# Substitutions at the interface of a nanobody and a bacterial deaminase-reductase domain protein

The target is a bacterial protein containing a bifunctional deaminase-reductase C-terminal domain. Its site consists mainly of helices and loops that mix hydrophobic and acidic side chains.

Target sequence: MAKVVLSFSMSLDGYIAGPNVSVRDGMGVGGERLHEWMFASSGTKAGDGSYSSTEAQDAAEIDLAFSTVGATIVGRRTYDVGLQHWNDTPYPVPSFVLTHNPKPEQQMKSASFRFVTDGVESAVRQACEAAGDKDVVVMGASAAQQVLRAGLADVIRVQVVSVLLGGGTRLFDRLGDAQIELARTRVVTASPGVTHLEFNVINQA

Starting nanobody sequence: QLQLVESGGGLVQAGGSMRLSCAASRNVIYLITGWHRQAPGKQRELVAKILRGTISYADSVKGRFTISRDNTKNTVYLQMNSLKVEDTAVYYCAAFNLFSLKAYWGQGTQVTVSS

The two are predicted to dock like this:
Amino acid sequence: MAKVVLSFSMSLDGYIAGPNVSVRDGMGVGGERLHEWMFASSGTKAGDGSYSSTEAQDAAEIDLAFSTVGATIVGRRTYDVGLQHWNDTPYPVPSFVLTHNPKPEQQMKSASFRFVTDGVESAVRQACEAAGDKDVVVMGASAAQQVLRAGLADVIRVQVVSVLLGGGTRLFDRLGDAQIELARTRVVTASPGVTHLEFNVINQA
Amino acid sequence: QLQLVESGGGLVQAGGSMRLSCAASRNVIYLITGWHRQAPGKQRELVAKILRGTISYADSVKGRFTISRDNTKNTVYLQMNSLKVEDTAVYYCAAFNLFSLKAYWGQGTQVTVSS
Repeated sequence: MAKVVLSFSMSLDGYIAGPNVSVRDGMGVGGERLHEWMFASSGTKAGDGSYSSTEAQDAAEIDLAFSTVGATIVGRRTYDVGLQHWNDTPYPVPSFVLTHNPKPEQQMKSASFRFVTDGVESAVRQACEAAGDKDVVVMGASAAQQVLRAGLADVIRVQVVSVLLGGGTRLFDRLGDAQIELARTRVVTASPGVTHLEFNVINQA
Repeated sequence: QLQLVESGGGLVQAGGSMRLSCAASRNVIYLITGWHRQAPGKQRELVAKILRGTISYADSVKGRFTISRDNTKNTVYLQMNSLKVEDTAVYYCAAFNLFSLKAYWGQGTQVTVSS
């Protein structure tokens, strides 16, 4: 059963990137700290370059993310910044770019980008269709905020990194006037540098 | 595709020094790069890492090991001084792309420290 998942590494103070994100500095000032826990892990020696953590539980969280994705929804800014670094789609599955400015479908080595200009509901519908029984992962703060405001998120999965950034791109911002209720489903505390949290979103639309 | 090839390992007496090299098949300046090690019967552990000039070390090697990078040669180095028997391990060069979340690993080089 496909679920719409917000999946992010973030600082304890809620940032997913540092200040001054640009094409040249795609994580912003200090934002690379949010992913360093993945480098500290013990790796597999498989030929495909897969990554892991130094703790089996951290490794399992990374493997879960990659094994369950069937499609992505990506904000236009995240697409613009990330494309040169991926040299492909961010996952080997279809990606749907939320944008106001149309662009022809862009075929990459692993999969394609489709540009959606008619709103977040359309992007979610198309991504869920493409994902089949697998999950739709939302990438980028603006896309996540739109999905949450529309009541279309099913799961929030966050890796809370043991750092305060003090600025940058805040994940949970501009959510509207209503509170969004969450039910905690999972907590994983393996290495001291990161805490893995998962919540079901209780949609009351 | 990124390939990493380690060199410089071997046998050394305790108190000695050794320098490991990791040649990358292309530019790695925007990747986290560094070294992990795995002693017999133990889990692989981070030893040292470098990103854009920011360097960190495992506590067990601080003051003895120095990581550096020559961007003109796409090569990452680990200078290991005052070696101890407990430093005996296979040392792996690694790189990590922060955007694709892909990790790249060398095949490893054996370092054996004898008393």

All structures and binding outcomes here are computational predictions, and none has been measured. Numbering is sequential along each chain rather than by an antibody scheme, and "position" always refers to the binder. Each variant is made from and compared with the template, the best design so far.

## L to E at position 51, N to T at 97, F to Y at 99

In CDR2, L51 contacts target E32. In CDR3, N97 hydrogen-bonds to the backbone of target H85, while F99 lies against target G26, M27 and H85 and bonds through its backbone to W86. If these substitutions are introduced, the predicted verdict is no appreciable change in binding.

The binder adopts another pose, with E51 against target F66 and P92, T97 hydrogen-bonded to target H35, and Y99 to target S7. The new contacts may compensate for the old. The starting design remains the template.

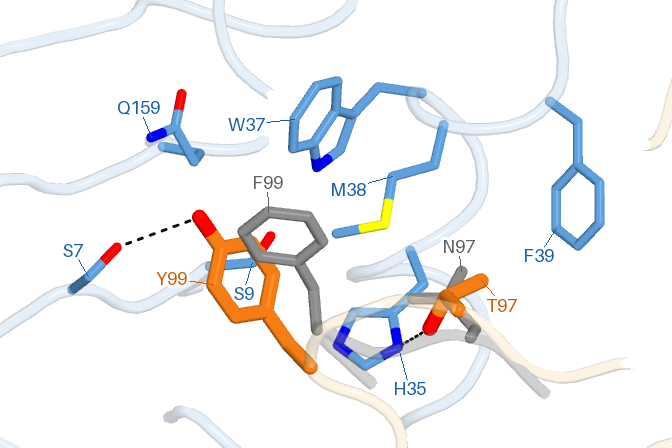
F to Y at position 99 and N to T at 97 near target S7, H35 and M38, with old side chains gray, new ones orange and target residues blue. Here and below, any dashes link polar atoms that lie close in one sampled model; the discussion ignores those that don't recur across predictions.

## L to Y at position 101

L101 in CDR3 rests on target M38 and F66. Modelling the substitution suggests better binding.

Tyrosine keeps both partners, and its larger side chain may cover them more fully. This variant becomes the template.

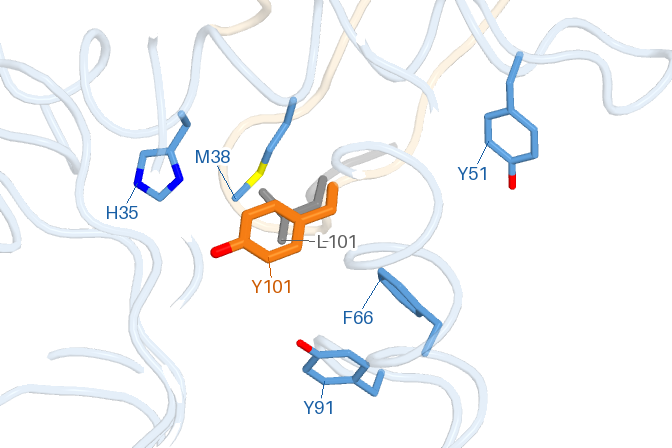
L to Y at position 101 beside target H35, M38 and F66.

## T to R at position 54, Y to L at 101

T54 in CDR2 has no stable partner, whereas Y101 contacts target M38 and F66. When binding is examined, the computed result is parity with the template, which is retained.

R54 forms a salt bridge with target E36 but approaches the like-charged R33. L101 keeps tyrosine's partners, and binder F99 gains target V81. The additions may offset the return to leucine.

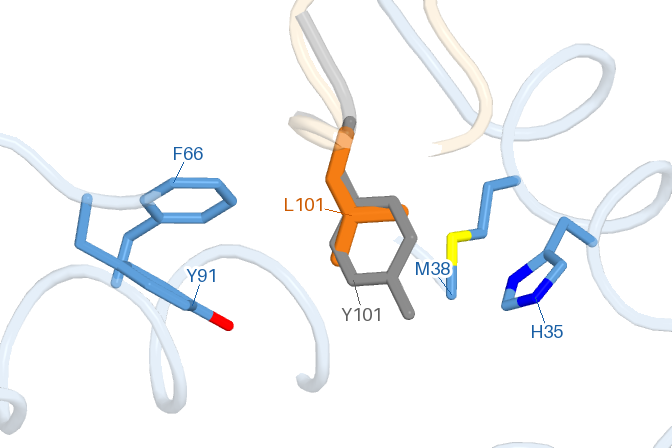
Y to L at position 101 beside target M38 and F66.

## F to T at position 99

Binder F99 nestles among target G26, M27, H85 and W86. The variant's predicted interaction loses a great deal of strength against the template.

No reliable pose emerges, and the substitution is discarded. Threonine is probably too small and polar to replace the ring.

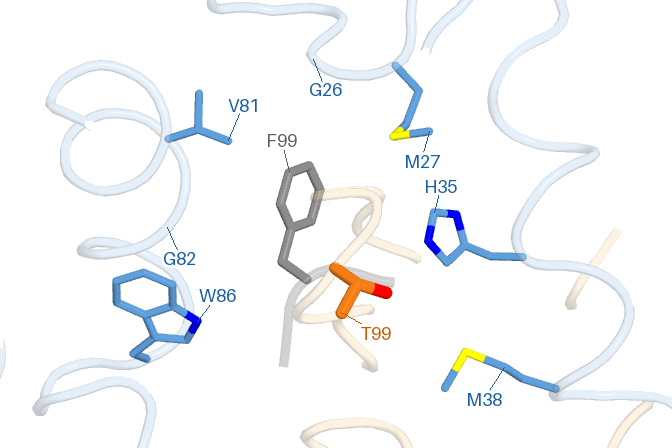
F to T at position 99 near target G26, M27 and W86.

## Y to R at position 101

The binder is altered at the tyrosine facing target M38 and F66. Its modelled grip stays about as it was.

Arginine reaches both residues, perhaps because its long chain and flat end can stand in for a ring. The template keeps tyrosine.

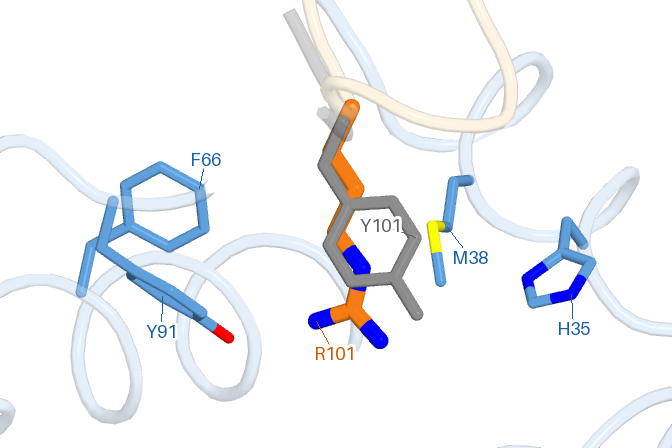
Y to R at position 101 beside target M38 and F66.

## T to Y at position 54, S to W at 100

Binder T54 lacks a steady contact, and S100 in CDR3 only grazes target F66, W86 and P90. The variant's predicted affinity sinks below that of the template.

In a changed pose, W100 meets target M27 and H35, while Y54 skims target P92. The added bulk may not fit the original arrangement, although neither substitution is tested alone. Both are dropped.

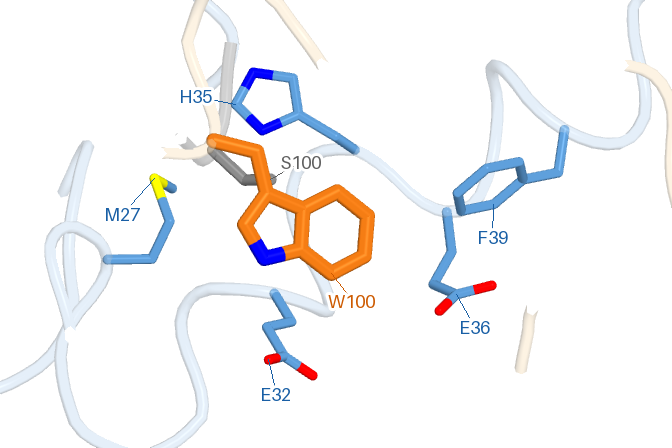
S to W at position 100, with the designs superimposed, near target M27 and H35.

## T to I at position 33

T33 in CDR1 makes marginal contact with target F39. If isoleucine is introduced, binding is expected to stay much the same.

The contact remains marginal, suggesting little use for extra hydrophobic surface. Binder Y30 gains hydrogen bonds to the backbone of target G26 and M27 without evident benefit, and the template stands.

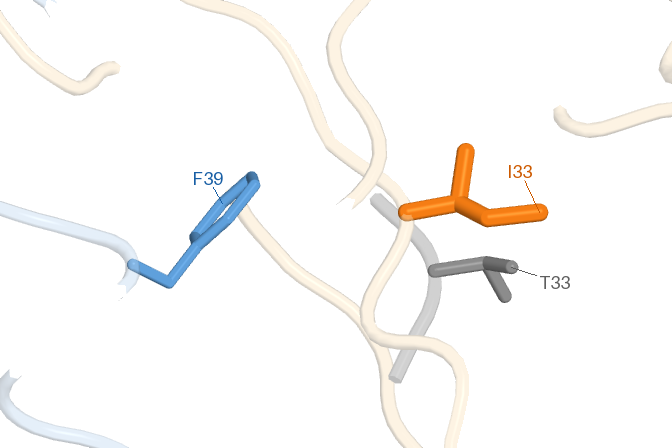
T to I at position 33 beside target F39.

## Y to H at position 30

Y30 in CDR1 leans on target H85. Modelling the substitution suggests essentially unchanged binding.

Histidine preserves the contact, so a smaller ring appears sufficient. Tyrosine stays in the template.

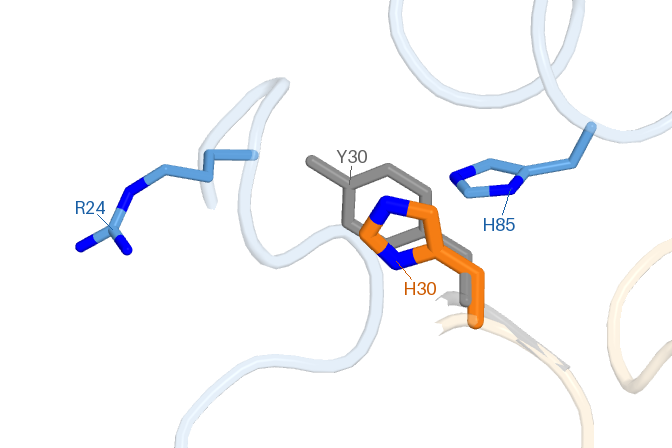
Y to H at position 30 near target R24 and H85.

## F to S at position 99

Binder F99 spans target G26 and M27 as well as H85 and W86. For this variant, the computed result is a large loss of binding relative to the template.

The binder cannot be placed with confidence. As with threonine, losing the aromatic surface is the likely cause, and phenylalanine is retained.

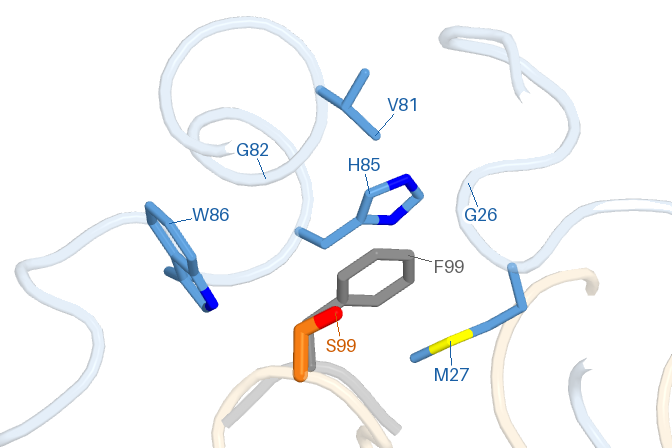
F to S at position 99, overlaid on the template pose, near target M27, H85 and W86.

## A to H at position 103

A103 in CDR3 just reaches target S42. The variant's predicted interaction keeps roughly the strength of the template.

Histidine hydrogen-bonds to the backbone of target M38, but binder R44 and L46 lose their packing against target G43 and A40, respectively. These effects may cancel, and alanine stays.

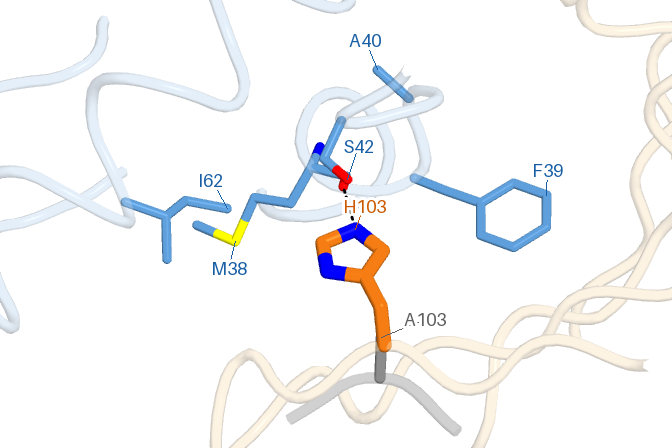
A to H at position 103 near target M38, A40 and S42.

## F to L at position 96

The binder is altered where CDR3 presses against target M38 and F39. Its predicted grip is thereby tightened.

Leucine holds the same partners, and binder Y101 gains a hydrogen bond to target H35. A smaller side chain may let the loop settle more closely. This variant becomes the template.

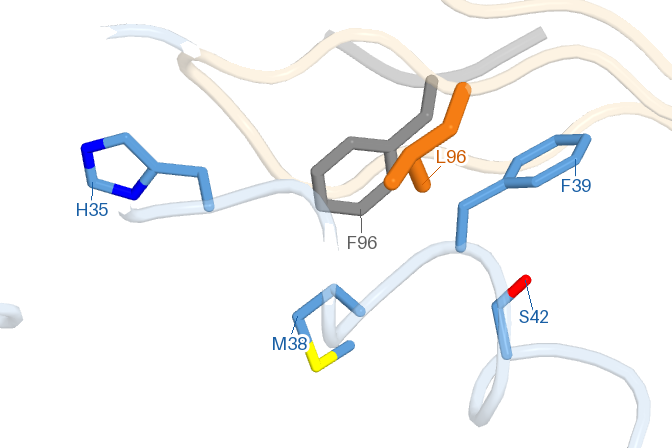
F to L at position 96 beside target H35, M38 and F39.

## L to V at position 51, R to K at 52, L to P at 98

In CDR2, L51 touches target E32, and R52 forms salt bridges with target D25 and E32. In CDR3, L98 contacts target M27, E32 and H35. The variant's expected affinity rises above that of the template.

V51 reaches target E32 and E36, K52 keeps both bridges and also packs against E32, and P98 retains target M27 and H35. Binder K49 adds packing with target E36. A closer fit to the acidic patch may explain the gain, which no single substitution can claim. All three are carried forward.

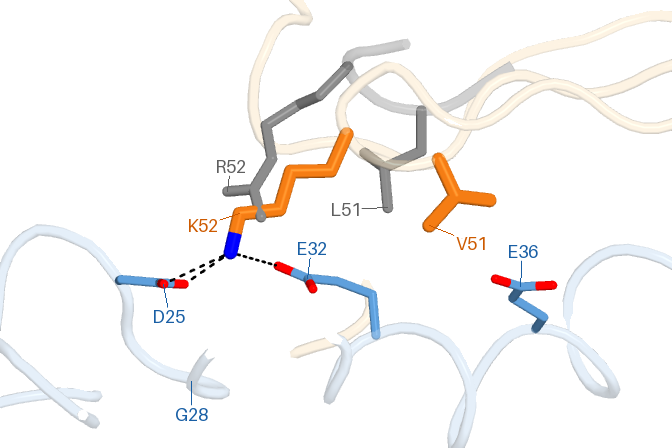
R to K at position 52 and L to V at 51 near target D25, E32 and E36.

## K to H at position 52

Binder K52 pairs with target D25 and E32. If histidine is introduced, the predicted verdict is impaired binding.

The pose changes, placing H52 against target F66, P90, Y91 and P92. Shorter and mostly uncharged, histidine probably cannot sustain the salt bridges. Lysine is kept.

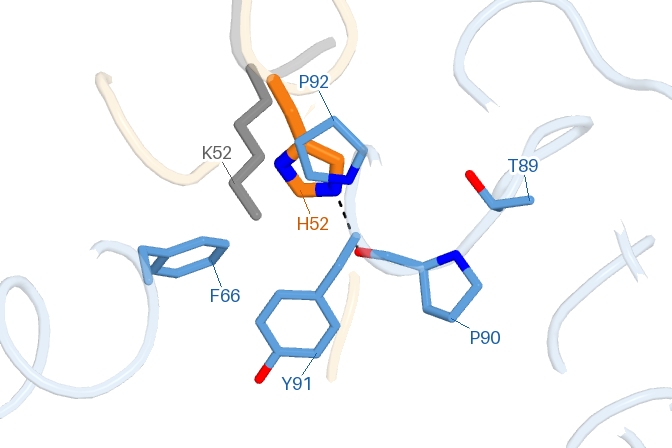
K to H at position 52, with the designs superimposed, near target F66, P90 and Y91.

## Y to N at position 30

Binder Y30 still rests on target H85. Modelling this substitution points to about the same binding.

Asparagine maintains that contact, implying that no ring is required. Additions elsewhere, including a hydrogen bond from binder Y101 to target S9, bring no clear advantage, and the template is unchanged.

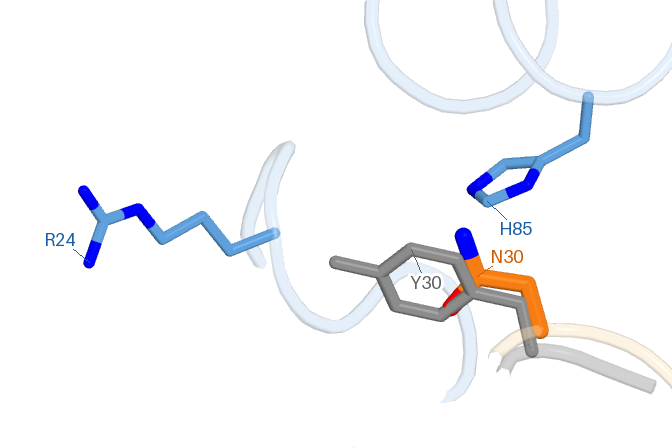
Y to N at position 30 near target R24 and H85.

## P to V at position 98, Y to W at 101

Binder P98 contacts target M27 and H35, while Y101 lies against target H35, M38 and F66 and hydrogen-bonds to H35. The computed result for binding is a gain over the template.

V98 keeps proline's partners. W101 preserves the hydrogen bond and extends beyond target M38 and F66 to W37 and I62, although binder K49 loses its packing with target E36. The broader ring plausibly helps, but valine may also contribute. Both enter the template.

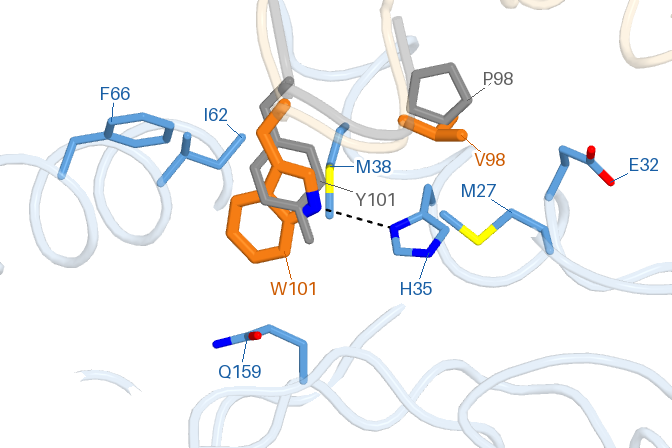
Y to W at position 101 and P to V at 98 among target M27, H35, M38, I62 and F66.

## K to R at position 52, S to V at 100

Binder K52 bridges to target D25 and E32 and hydrogen-bonds to the backbone of G28, while S100 brushes target F66 and W86. The variant's predicted interaction loses strength against the template.

R52 keeps the bridges but lacks the backbone bond, and V100 presses on target W86 and P90. Either the missing bond or crowding by valine could be responsible. Neither substitution is adopted.

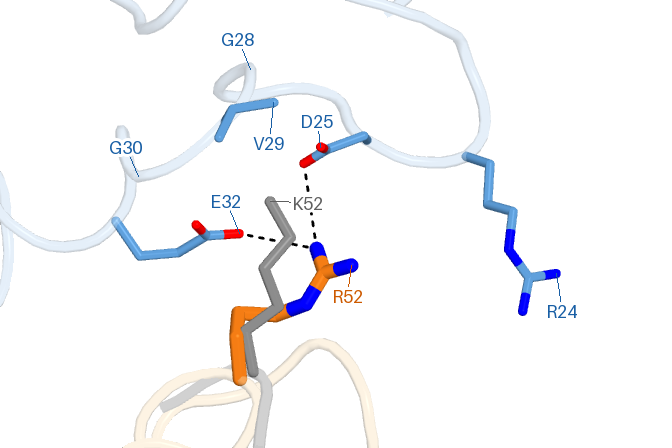
K to R at position 52 near target D25, G28 and E32.

## What the target wants from a binder

The best design carries V51, K52, L96, V98 and W101. It is predicted to bind far better than the starting nanobody, with a confidently modelled interface.

Final sequence: QLQLVESGGGLVQAGGSMRLSCAASRNVIYLITGWHRQAPGKQRELVAKIVKGTISYADSVKGRFTISRDNTKNTVYLQMNSLKVEDTAVYYCAALNVFSWKAYWGQGTQVTVSS

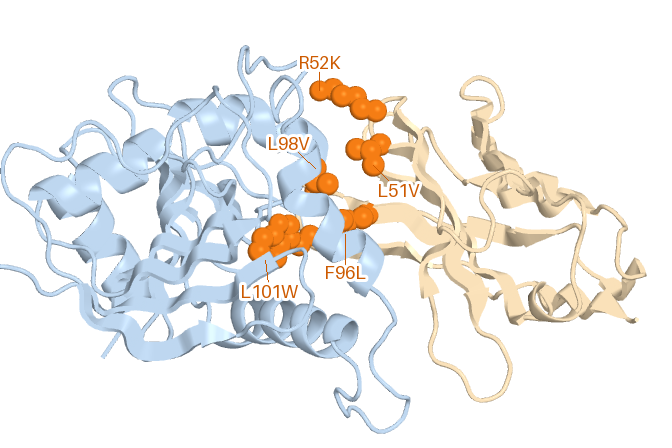
The final complex, with the target pale blue, the binder pale orange and side chains that differ from the start as orange spheres.

The predictions favor a largely hydrophobic CDR3. Position 99 calls for an aromatic ring against target G26, M27 and H85, and position 96 prefers leucine to phenylalanine against target M38 and F39. Position 101 suits a large side chain over target M38 and F66, with tryptophan faring best when accompanied by valine at 98.

In CDR2, they favor a positive charge at position 52 facing target D25 and E32, with lysine beside V51 in the best combination. Binder K49 pairs with target E36, and binder I32, H36, L46 and A94 surround target F39, although these positions are not varied.

Positions 30, 33 and 103 tolerate the substitutions tried without predicted benefit. The predictions argue most strongly against small polar residues at position 99, and also against histidine at 52. Enlarging S100 warrants caution, although the evidence comes only from paired substitutions.